The starting design is an antibody Fv that sits against a winged helix-turn-helix domain-containing protein from Pseudoalteromonas sp., using all its heavy-chain CDRs and CDR-L3.

Target: MMINQRQRILAFLETAPSGLTSHEAEKKLACARLAARVSELRGLGHPIQDKWIYMRNRYGQKVKIKRYFINKADLT

Starting design: VH: QVQLKESGPGLVQPSQTLSLTCTVSGFSLFYTQMNWVRQATGRGLEWMGGVFYSGLTIYNSALKSRLTITRDTSKSQVFLKMHSLQSEDTATYYCARARRDEGSFGLFIDAWGQGTTVTVSS VL: DIQMTQSPASLSASLGETVTIECRASEDIDGELAWYQQKPGKSPQLLIYNADNLETGVPSRFSGSGSGTQYSLKINSLQSEDVASYFCQHYHNFISTFGGGTKLELK

Co-folded model of the target and the binder:
């Protein structure tokens, strides 16, 4: 019945059009190394894309964070 | 108009394999989890398992050894196969869509089919 | 596996009363709990998701509450159309389990 960390990330990405950041993955999915898990999923053929987004940290500074997602157009 | 329609045999012999089809309309299988849930007469609901768009499946551990759930996204269909049927598998079988709200990780069922009754003869 | 204990199994109440149905999870489910209504001969229908969010079209006399392992469904000012069975469902960690159900009847 348990599913592994890679499967949880895939399930989330397939059901969250807005995608996933490393902070969200650590906090919400107990995944400390999202980029590594994404690399593995890409190697299995999953069409996971990424883009840089800007967010403000707790000090008001603009920081650049990578967001991973699966586009509807890539799920043929 | 969201619709889910289960179809399959109404009567099955013991030890045979159950095969059910769920045909959906009014929504895309993208970004959803499709589930099977059953209910024996006068009993509660039992989640059987679900399938994601990629084909990733998650099963109820009590049923995992004899249950397969699959989908065909080009036909907007989801399938259930369950081997080694016995009388206690007599139930109404529901196809159900689950969605995620941004406030949670998991998915809750937000649409149900009408159900199809399957009787396993003695 | 997370087990759901729903109580009471059956309930009799009068029109206009307020009733409460409880669900307890064997582990913290972080608010990932939904409530369903099933009228006789019909499919279940979603009432509440994520513990306390009312689904569109559901009357406001229904409300949900709880956190951690303890959750409640409340029906204020009971109406005759509320006669049904009620089920909770957790969906924590992409796995799901239903509570045993509560059959609500009018006195």
């Amino acid at each position: 019945m348990m599913i592994n960390q890679r499967q949880r990330i895939l399930a989330f990405l397939e059901t969250a059009p807005s995608g996933l950041t490393s902070h969200e993955a650590e906090k919400k999915l107990a995944c400390a190394r999202l980029a590594a898990r994404v690399s593995e999923l890409r190697g299995l053929g999953h069409p996971i894309q990424d883009k840089w987004i800007y967010m403000r940290n707790r000090y008001g500074q603009k920081v650049k964070i990578k967001r991973y997602f699966i586009n509807k157009a890539d799920l043929t | 108009q969201v619709q889910l329609k289960e179809s399959g045999p109404g009567l099955v012999q013991p030890s045979q394999t159950l095969s059910l089809t769920c045909t959906v309309s009014g929504f895309s299988l993208f970004y959803t989890q499709m589930n099977w849930v059953r209910q024996a007469t006068g009993r509660g609901l039992e989640w059987m398992g679900g399938v994601f768009y990629s084909g990733l499946t998650i099963y109820n551990s009590a049923l995992k050894s004899r249950l397969t759930i699959t989908r065909d996204t080009s036909k907007s269909q989801v399938f259930l196969k369950m081997h080694s049927l016995q009388s206690e598998d007599t139930a109404t079988y529901y196809c159900a869509r689950a969605r995620r709200d941004e406030g949670s990780f998991g998915l809750f069922i937000d649409a149900w089919g009408q159900g199809t009754t399957v009787t396993v003869s003695s | 596996d997370i087990q759901m204990t729903q109580s009471p199994a059956s309930l009799s109440a009068s029109l206009g009363e307020t009733v409460t149905i409880e669900c307890r999870a064997s582990e913290d489910i972080d608010g990932e709990l939904a409530w369903y209504q099933q009228k006789p001969g019909k499919s279940p229908q979603l009432l509440i998701y994520n513990a306390d969010n009312l689904e569109t079209g559901v009357p406001s006399r229904f409300s949900g509450s709880g956190s951690g392992t303890q959750y409640s469904l409340k029906i204020n000012s009971l109406q005759s159309e509320d006669v049904a069975s009620y089920f909770c469902q957790h969906y924590h960690n992409f796995i799901s389990t239903f509570g045993g159900g509560t059959k609500l009847e009018l006195k």

Binder residues carry H: or L: and are numbered sequentially along each chain; unprefixed residues are the target's. CDR-H2 lies along the helix bearing Gln7, Ala11, Glu14 and Thr15, while CDR-H1 reaches Pro17, Lys72 and Leu75. CDR-H3 touches Phe12, Thr15, Ala16, Lys28 and Leu29, and CDR-L3 covers the N-terminal end.

All structures and effects here are computed predictions, and none has been confirmed by experiment. Each round is compared with the parent sequence, meaning the best design up to that point.

Round 1 tries H:F52Y, and the modelled interface deteriorates sharply. In CDR-H2, H:Phe52 rests on Ala11 and Thr15, whereas the tyrosine variant has no reliable binding pose. The only addition is a hydroxyl, so a reasonable inference is that this spot lacks room or a partner for a polar tip.

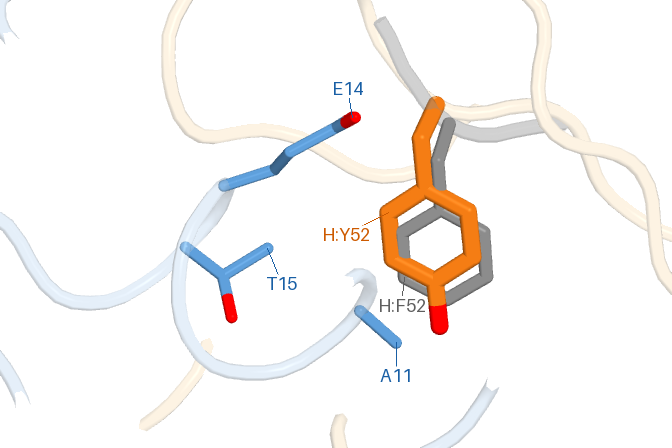
H:F52Y beside Ala11, Glu14 and Thr15, with the old side chain in gray, the new one in orange and target residues in blue. In every panel, a dashed line is a polar contact in that particular model; a bond that most other predictions lack is treated as absent in the text.

Round 2 makes H:Y31F, which leaves the modelled interface essentially unchanged. The CDR-H1 ring still lies against Thr15, Pro17 and Lys72 and now touches Glu14, while H:Arg100 loses its hydrogen bond to the Thr15 backbone. The hydroxyl looks dispensable, but with no gain the parent sequence stays.

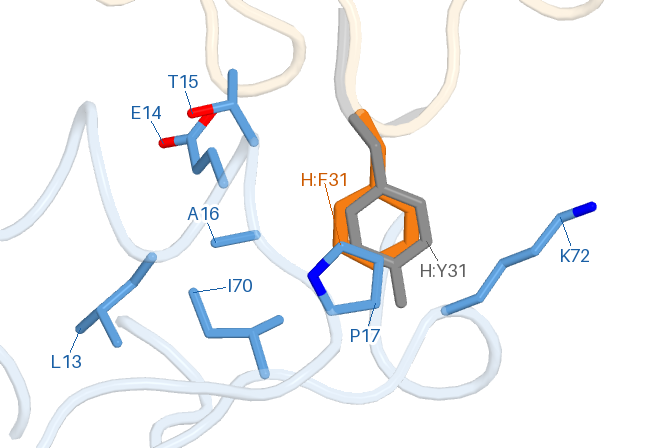
H:Y31F with the Leu13 to Pro17 stretch, Ile70 and Lys72.

In round 3, H:Y53D together with H:F105W is predicted to destabilize the complex severely. H:Tyr53 normally lies on Leu75 and bonds to Glu14 through its backbone, and H:Phe105 in CDR-H3 leans on Lys28 and Leu29. The variant cannot be placed with confidence. Aspartate could be repelled by Glu14, or tryptophan could be too bulky, but the pair cannot be separated.

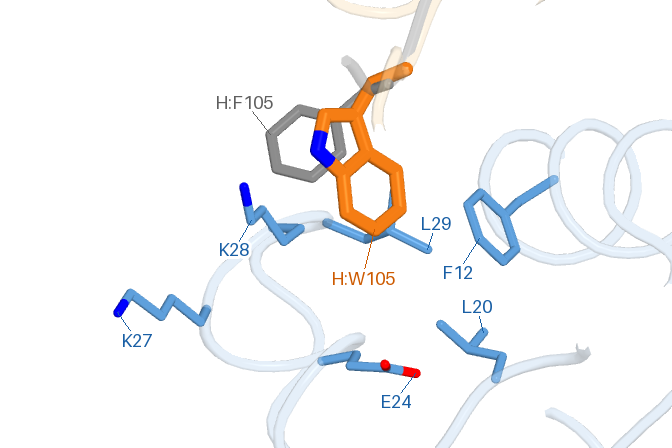
H:F105W among Phe12, Leu20, Glu24, Lys28 and Leu29.

Round 4 combines H:Y31F with H:T32L, and the modelled interface improves. H:Phe31 covers Glu14 through Pro17, adding Glu14 and Ala16 but leaving Lys72. H:Thr32 only grazes Thr15, and leucine likewise just brushes Glu14 and Thr15. Since H:Y31F alone is neutral, the leucine makes the difference in this background. Its faint contacts do not explain why, though it may help shape the loop. Both swaps enter the parent sequence.

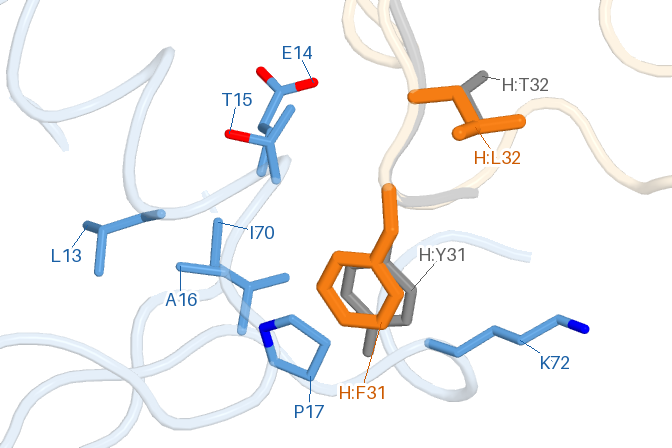
H:Y31F and H:T32L near Glu14, Thr15, Ala16 and Pro17.

With H:F31H and H:S54K in round 5, the modelled interface deteriorates badly. Histidine bonds to the Glu14 backbone and keeps Pro17, but no longer covers Thr15 or Ala16. Lysine retains the backbone bond to Glu14 and lies against Glu14 and Leu75, yet serine's side-chain hydrogen bond goes, as does the H:Tyr53 backbone bond to Glu14. No salt bridge appears despite the opposite charges. Either swap could be responsible.

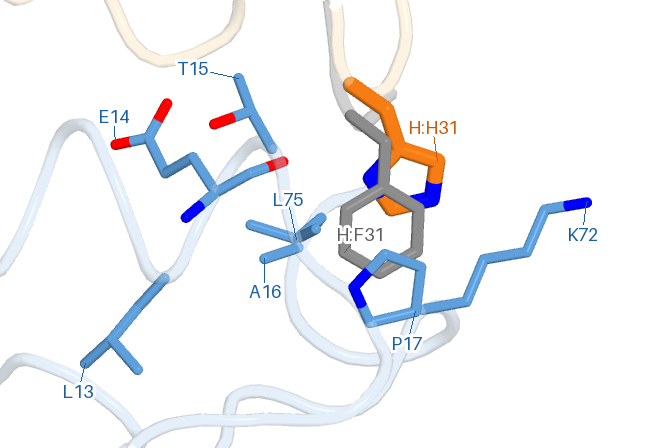
H:F31H with Glu14, Thr15, Ala16, Pro17 and Lys72.

Round 6, L:I95L, makes no appreciable difference to the modelled interface. Isoleucine at this CDR-L3 position touches Met1, while leucine holds no consistent contact with the target. A contact with the very end of a chain, which is often mobile, is probably worth little. The parent sequence keeps isoleucine.

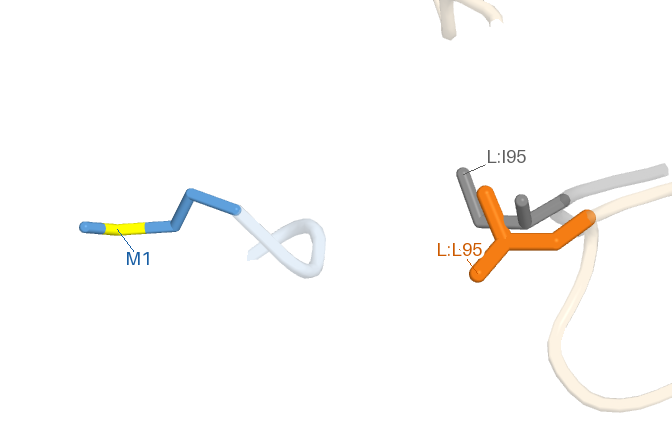
L:I95L next to Met1.

H:F30T, in round 7, is predicted to stabilize the complex. The CDR-H1 phenylalanine lies against Asn71, Lys72 and Leu75. Threonine keeps Lys72 and Leu75, and H:Tyr53 gains a hydrogen bond to the Leu75 backbone. A smaller side chain may let the target's C-terminal stretch settle against the neighbouring CDR-H2. This swap is carried forward.

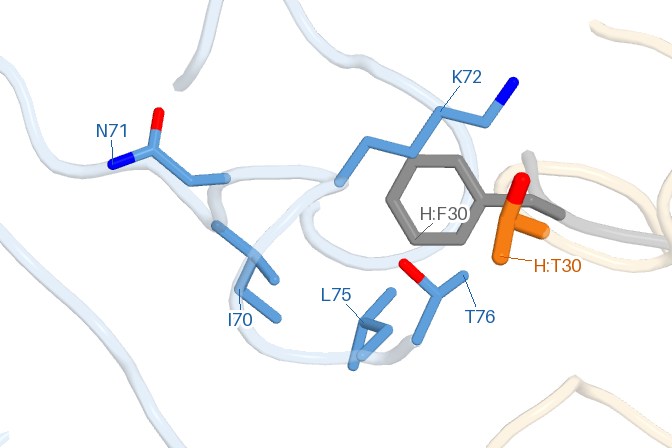
H:F30T beside Asn71, Lys72, Leu75 and Thr76.

Round 8 tests H:Q33V, and the modelled interface deteriorates. Both side chains in this CDR-H1 position only skim Thr15. Elsewhere, H:Leu56 loses Gln7, while H:Phe31 picks up Leu75 and H:Tyr53 picks up Thr76. The direct contacts offer no explanation; glutamine may support the surrounding loops in a way that a short, branched valine cannot.

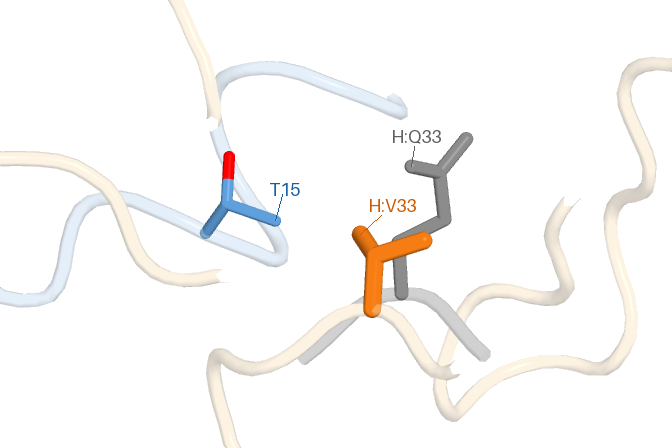
H:Q33V near Thr15.

Round 9 brings H:F52M, which is predicted to destabilize the complex strongly. Methionine keeps Ala11 but loses Thr15. L:Phe94 also comes off Ile3, although H:Phe31 gains Leu75. Taken with the tyrosine result, this suggests that the site needs a flat, wholly nonpolar ring spanning a turn of helix, and that a flexible hydrophobic chain is a poor substitute.

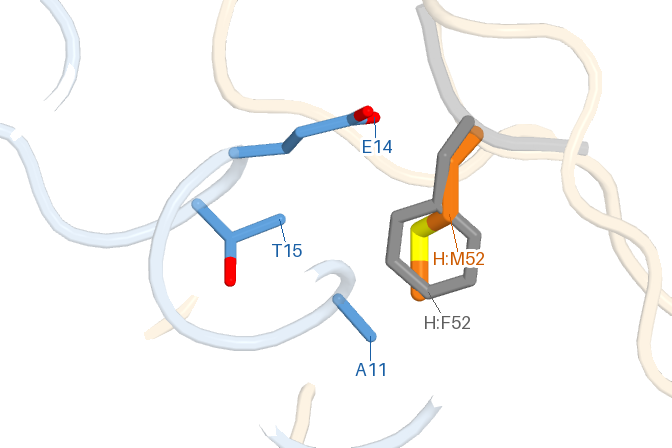
H:F52M with Ala11, Glu14 and Thr15.

For round 10 the swaps are H:F31L and L:F94Y, and the modelled interface deteriorates. In the parent sequence, H:Phe31 covers Glu14 through Pro17 plus Lys72 and shares a backbone-to-backbone hydrogen bond with Glu14. Leucine keeps only Thr15, Pro17 and Lys72, and H:Thr30 loses Lys72 and Leu75. In CDR-L3, tyrosine retains Arg8, Ala11 and Phe12, trades Ile3 for Leu29 and bonds to the Phe12 backbone. That bond and new packing by H:Tyr53 and H:Phe105 apparently fail to compensate, though neither swap is tested alone.

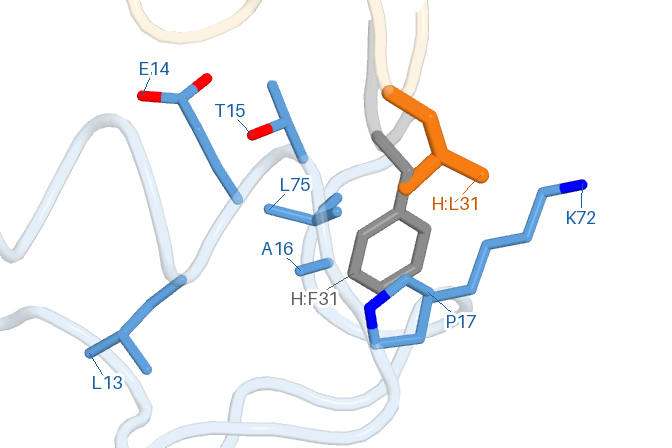
H:F31L with Glu14, Thr15, Ala16, Pro17 and Lys72.

Round 11 pairs H:F31I with L:I95V, giving a large predicted destabilization of the complex. Isoleucine retains only Thr15 from the ring's broad footprint and lacks the backbone bond to Glu14. Valine hardly reaches Met1, much like the residue it replaces. The lost CDR-H1 packing is the likelier cause, although the pairing leaves that unproven.

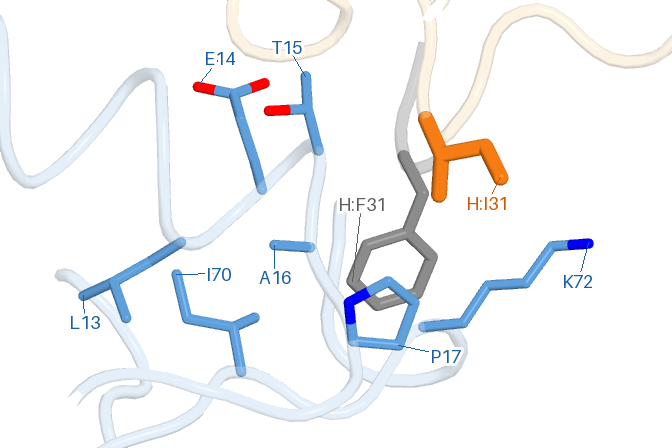
H:F31I beside the Leu13 to Pro17 stretch and Lys72.

Under H:S54Q in round 12, the modelled interface deteriorates steeply. Serine in CDR-H2 bonds to Glu14 through both backbone and side chain. Glutamine keeps the backbone bond, but its side chain merely rests on Glu14 and Leu75, as lysine's did. A short hydroxyl seems to sit at the proper distance from the carboxylate, which longer side chains overshoot.

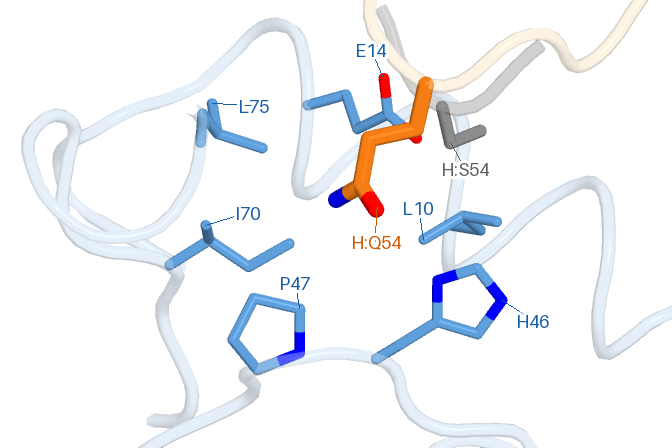
H:S54Q among Leu10, Glu14, His46, Ile70 and Leu75.

Round 13 introduces H:Y53H, and the swap is predicted to destabilize the complex greatly. Like tyrosine, histidine lies on Leu75 and bonds to its backbone. It also makes a backbone bond to Glu14, while H:Phe31 gains Leu75 and L:Asp1 bonds to the Met1 backbone. These contacts do not account for the loss. Perhaps the smaller, more polar ring buries Leu75 less well.

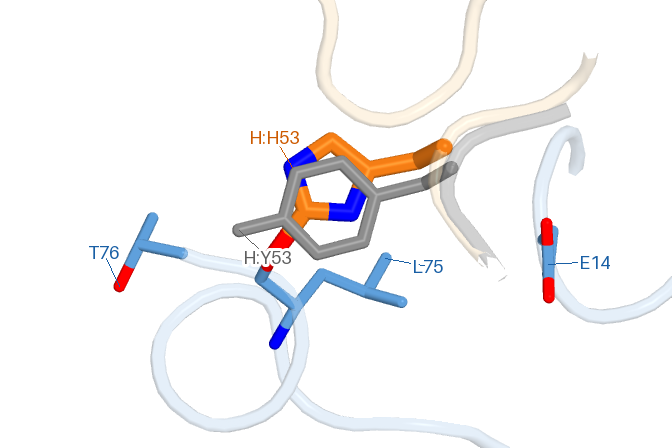
H:Y53H with Glu14, Leu75 and Thr76.

H:L107P is the swap in round 14, where the modelled interface deteriorates drastically. H:Leu107 in CDR-H3 rests against Thr15, and with proline no dependable pose emerges. Proline shortens the side chain, restricts the backbone and removes an amide hydrogen, so it may disturb the whole loop as well as this contact.

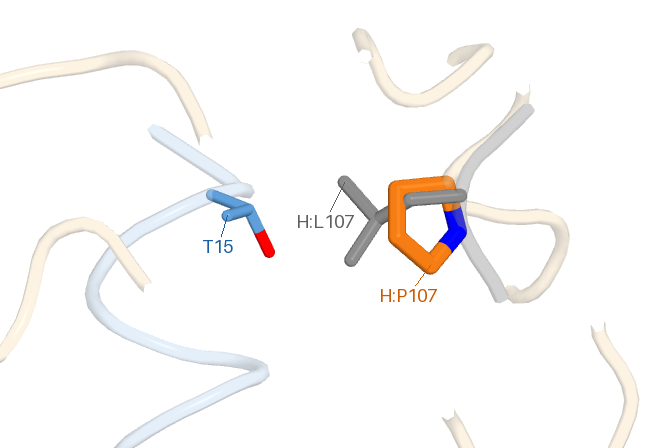
H:L107P near Thr15, with the variant laid onto the earlier design's pose.

In round 15, H:F105Y plus L:F94D is predicted to destabilize the complex heavily. In the parent sequence, H:Phe105 touches Phe12 and Lys28, and L:Phe94 sits among Ile3, Arg8, Ala11 and Phe12. The variant's placement is too uncertain to read contacts from. Burying aspartate in that largely nonpolar patch would plausibly be costly even beside Arg8, but the added hydroxyl may contribute too.

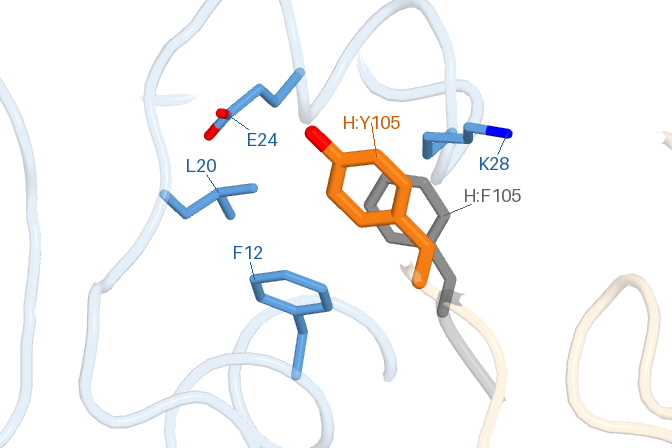
H:F105Y among Phe12, Leu20, Glu24 and Lys28.

Round 16 tries L:F94R alone, and the modelled interface deteriorates by a wide margin, with no convincing pose. Arginine removes the ring from Ile3, Ala11 and Phe12 and would bring a positive charge close to Arg8. Together with the aspartate variant, this suggests that the patch disfavors charge of either sign.

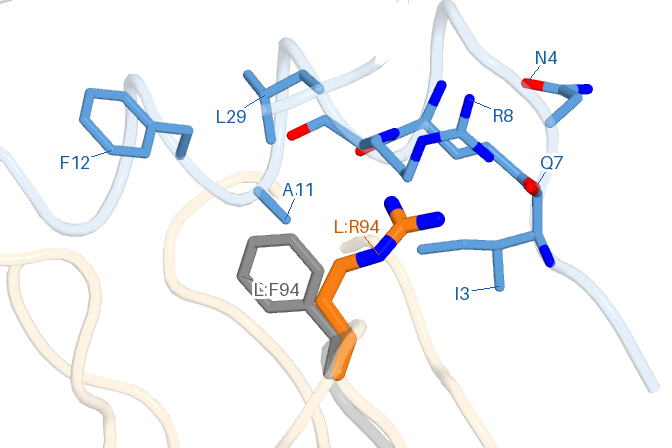
L:F94R near Ile3, Arg8, Ala11, Phe12 and Leu29, with the variant laid onto the earlier design's pose.

Round 17 makes L:N93D, which is predicted to stabilize the complex. Asparagine at this CDR-L3 position has no lasting contact with the target, whereas the similarly sized aspartate forms a salt bridge with Arg8. H:Glu102 also gains a hydrogen bond to Ser18, and H:Arg100 loses Ala16. The charge probably helps because it reaches Arg8 while leaving the neighbouring L:Phe94 in place. The swap joins the parent sequence.

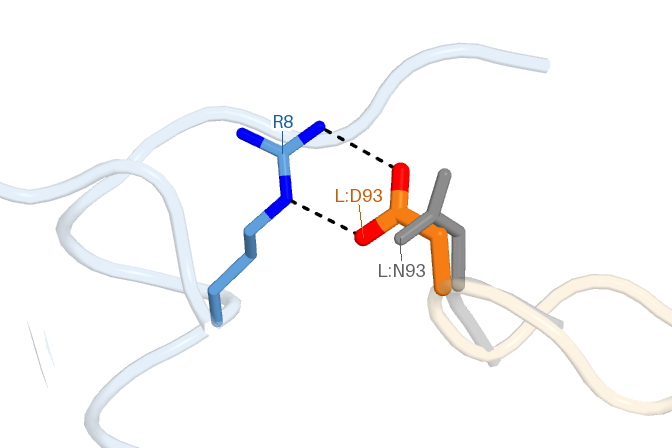
L:N93D beside Arg8.

The best design overall carries H:F30T, H:Y31F, H:T32L and L:N93D. Its modelled interface is much improved over the start and is predicted with confidence.

Final design: VH: QVQLKESGPGLVQPSQTLSLTCTVSGFSLTFLQMNWVRQATGRGLEWMGGVFYSGLTIYNSALKSRLTITRDTSKSQVFLKMHSLQSEDTATYYCARARRDEGSFGLFIDAWGQGTTVTVSS VL: DIQMTQSPASLSASLGETVTIECRASEDIDGELAWYQQKPGKSPQLLIYNADNLETGVPSRFSGSGSGTQYSLKINSLQSEDVASYFCQHYHDFISTFGGGTKLELK

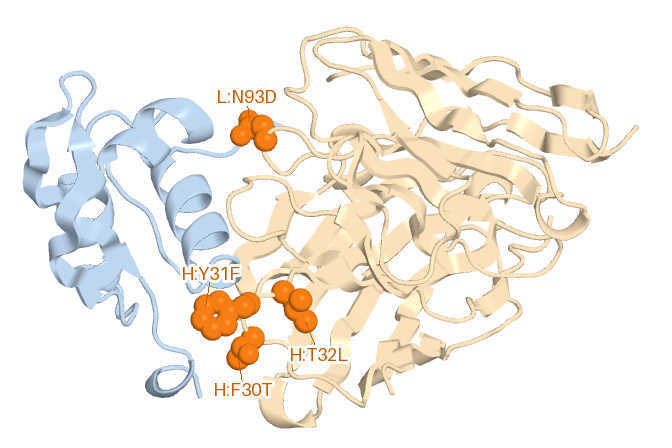
The whole final complex, with the target in pale blue, the binder in pale orange and side chains that differ from the start as orange spheres.

The predictions favor a binder that covers the target helix from Gln7 to Thr15 with nonpolar side chains. That means phenylalanine at H:52 over Ala11 and Thr15, phenylalanine at L:94 among Ile3, Arg8 and Ala11, and leucine at H:107 against Thr15. An aromatic ring at H:31 suits the turn from Glu14 to Pro17, with phenylalanine and leucine as the favored pair at H:31 and H:32. H:Phe105 covers Phe12 and Lys28, though its replacements are only tested alongside other swaps. Near Leu75, the preference is for the smaller threonine at H:30 and tyrosine at H:53.

The favored polar contacts are short and precisely placed: H:Ser54 bonding to Glu14 and L:Asp93 pairing with Arg8. The final model also has a salt bridge from L:Asp30 to Lys28, which no round tests. The contact with Met1 appears to matter little.

The predictions argue against tyrosine or methionine at H:52, histidine at H:53, long side chains at H:54, valine in place of H:Gln33, proline at H:107 and charge at L:94. Histidine and aliphatic residues at H:31 also look unfavorable, although that evidence comes only from paired swaps.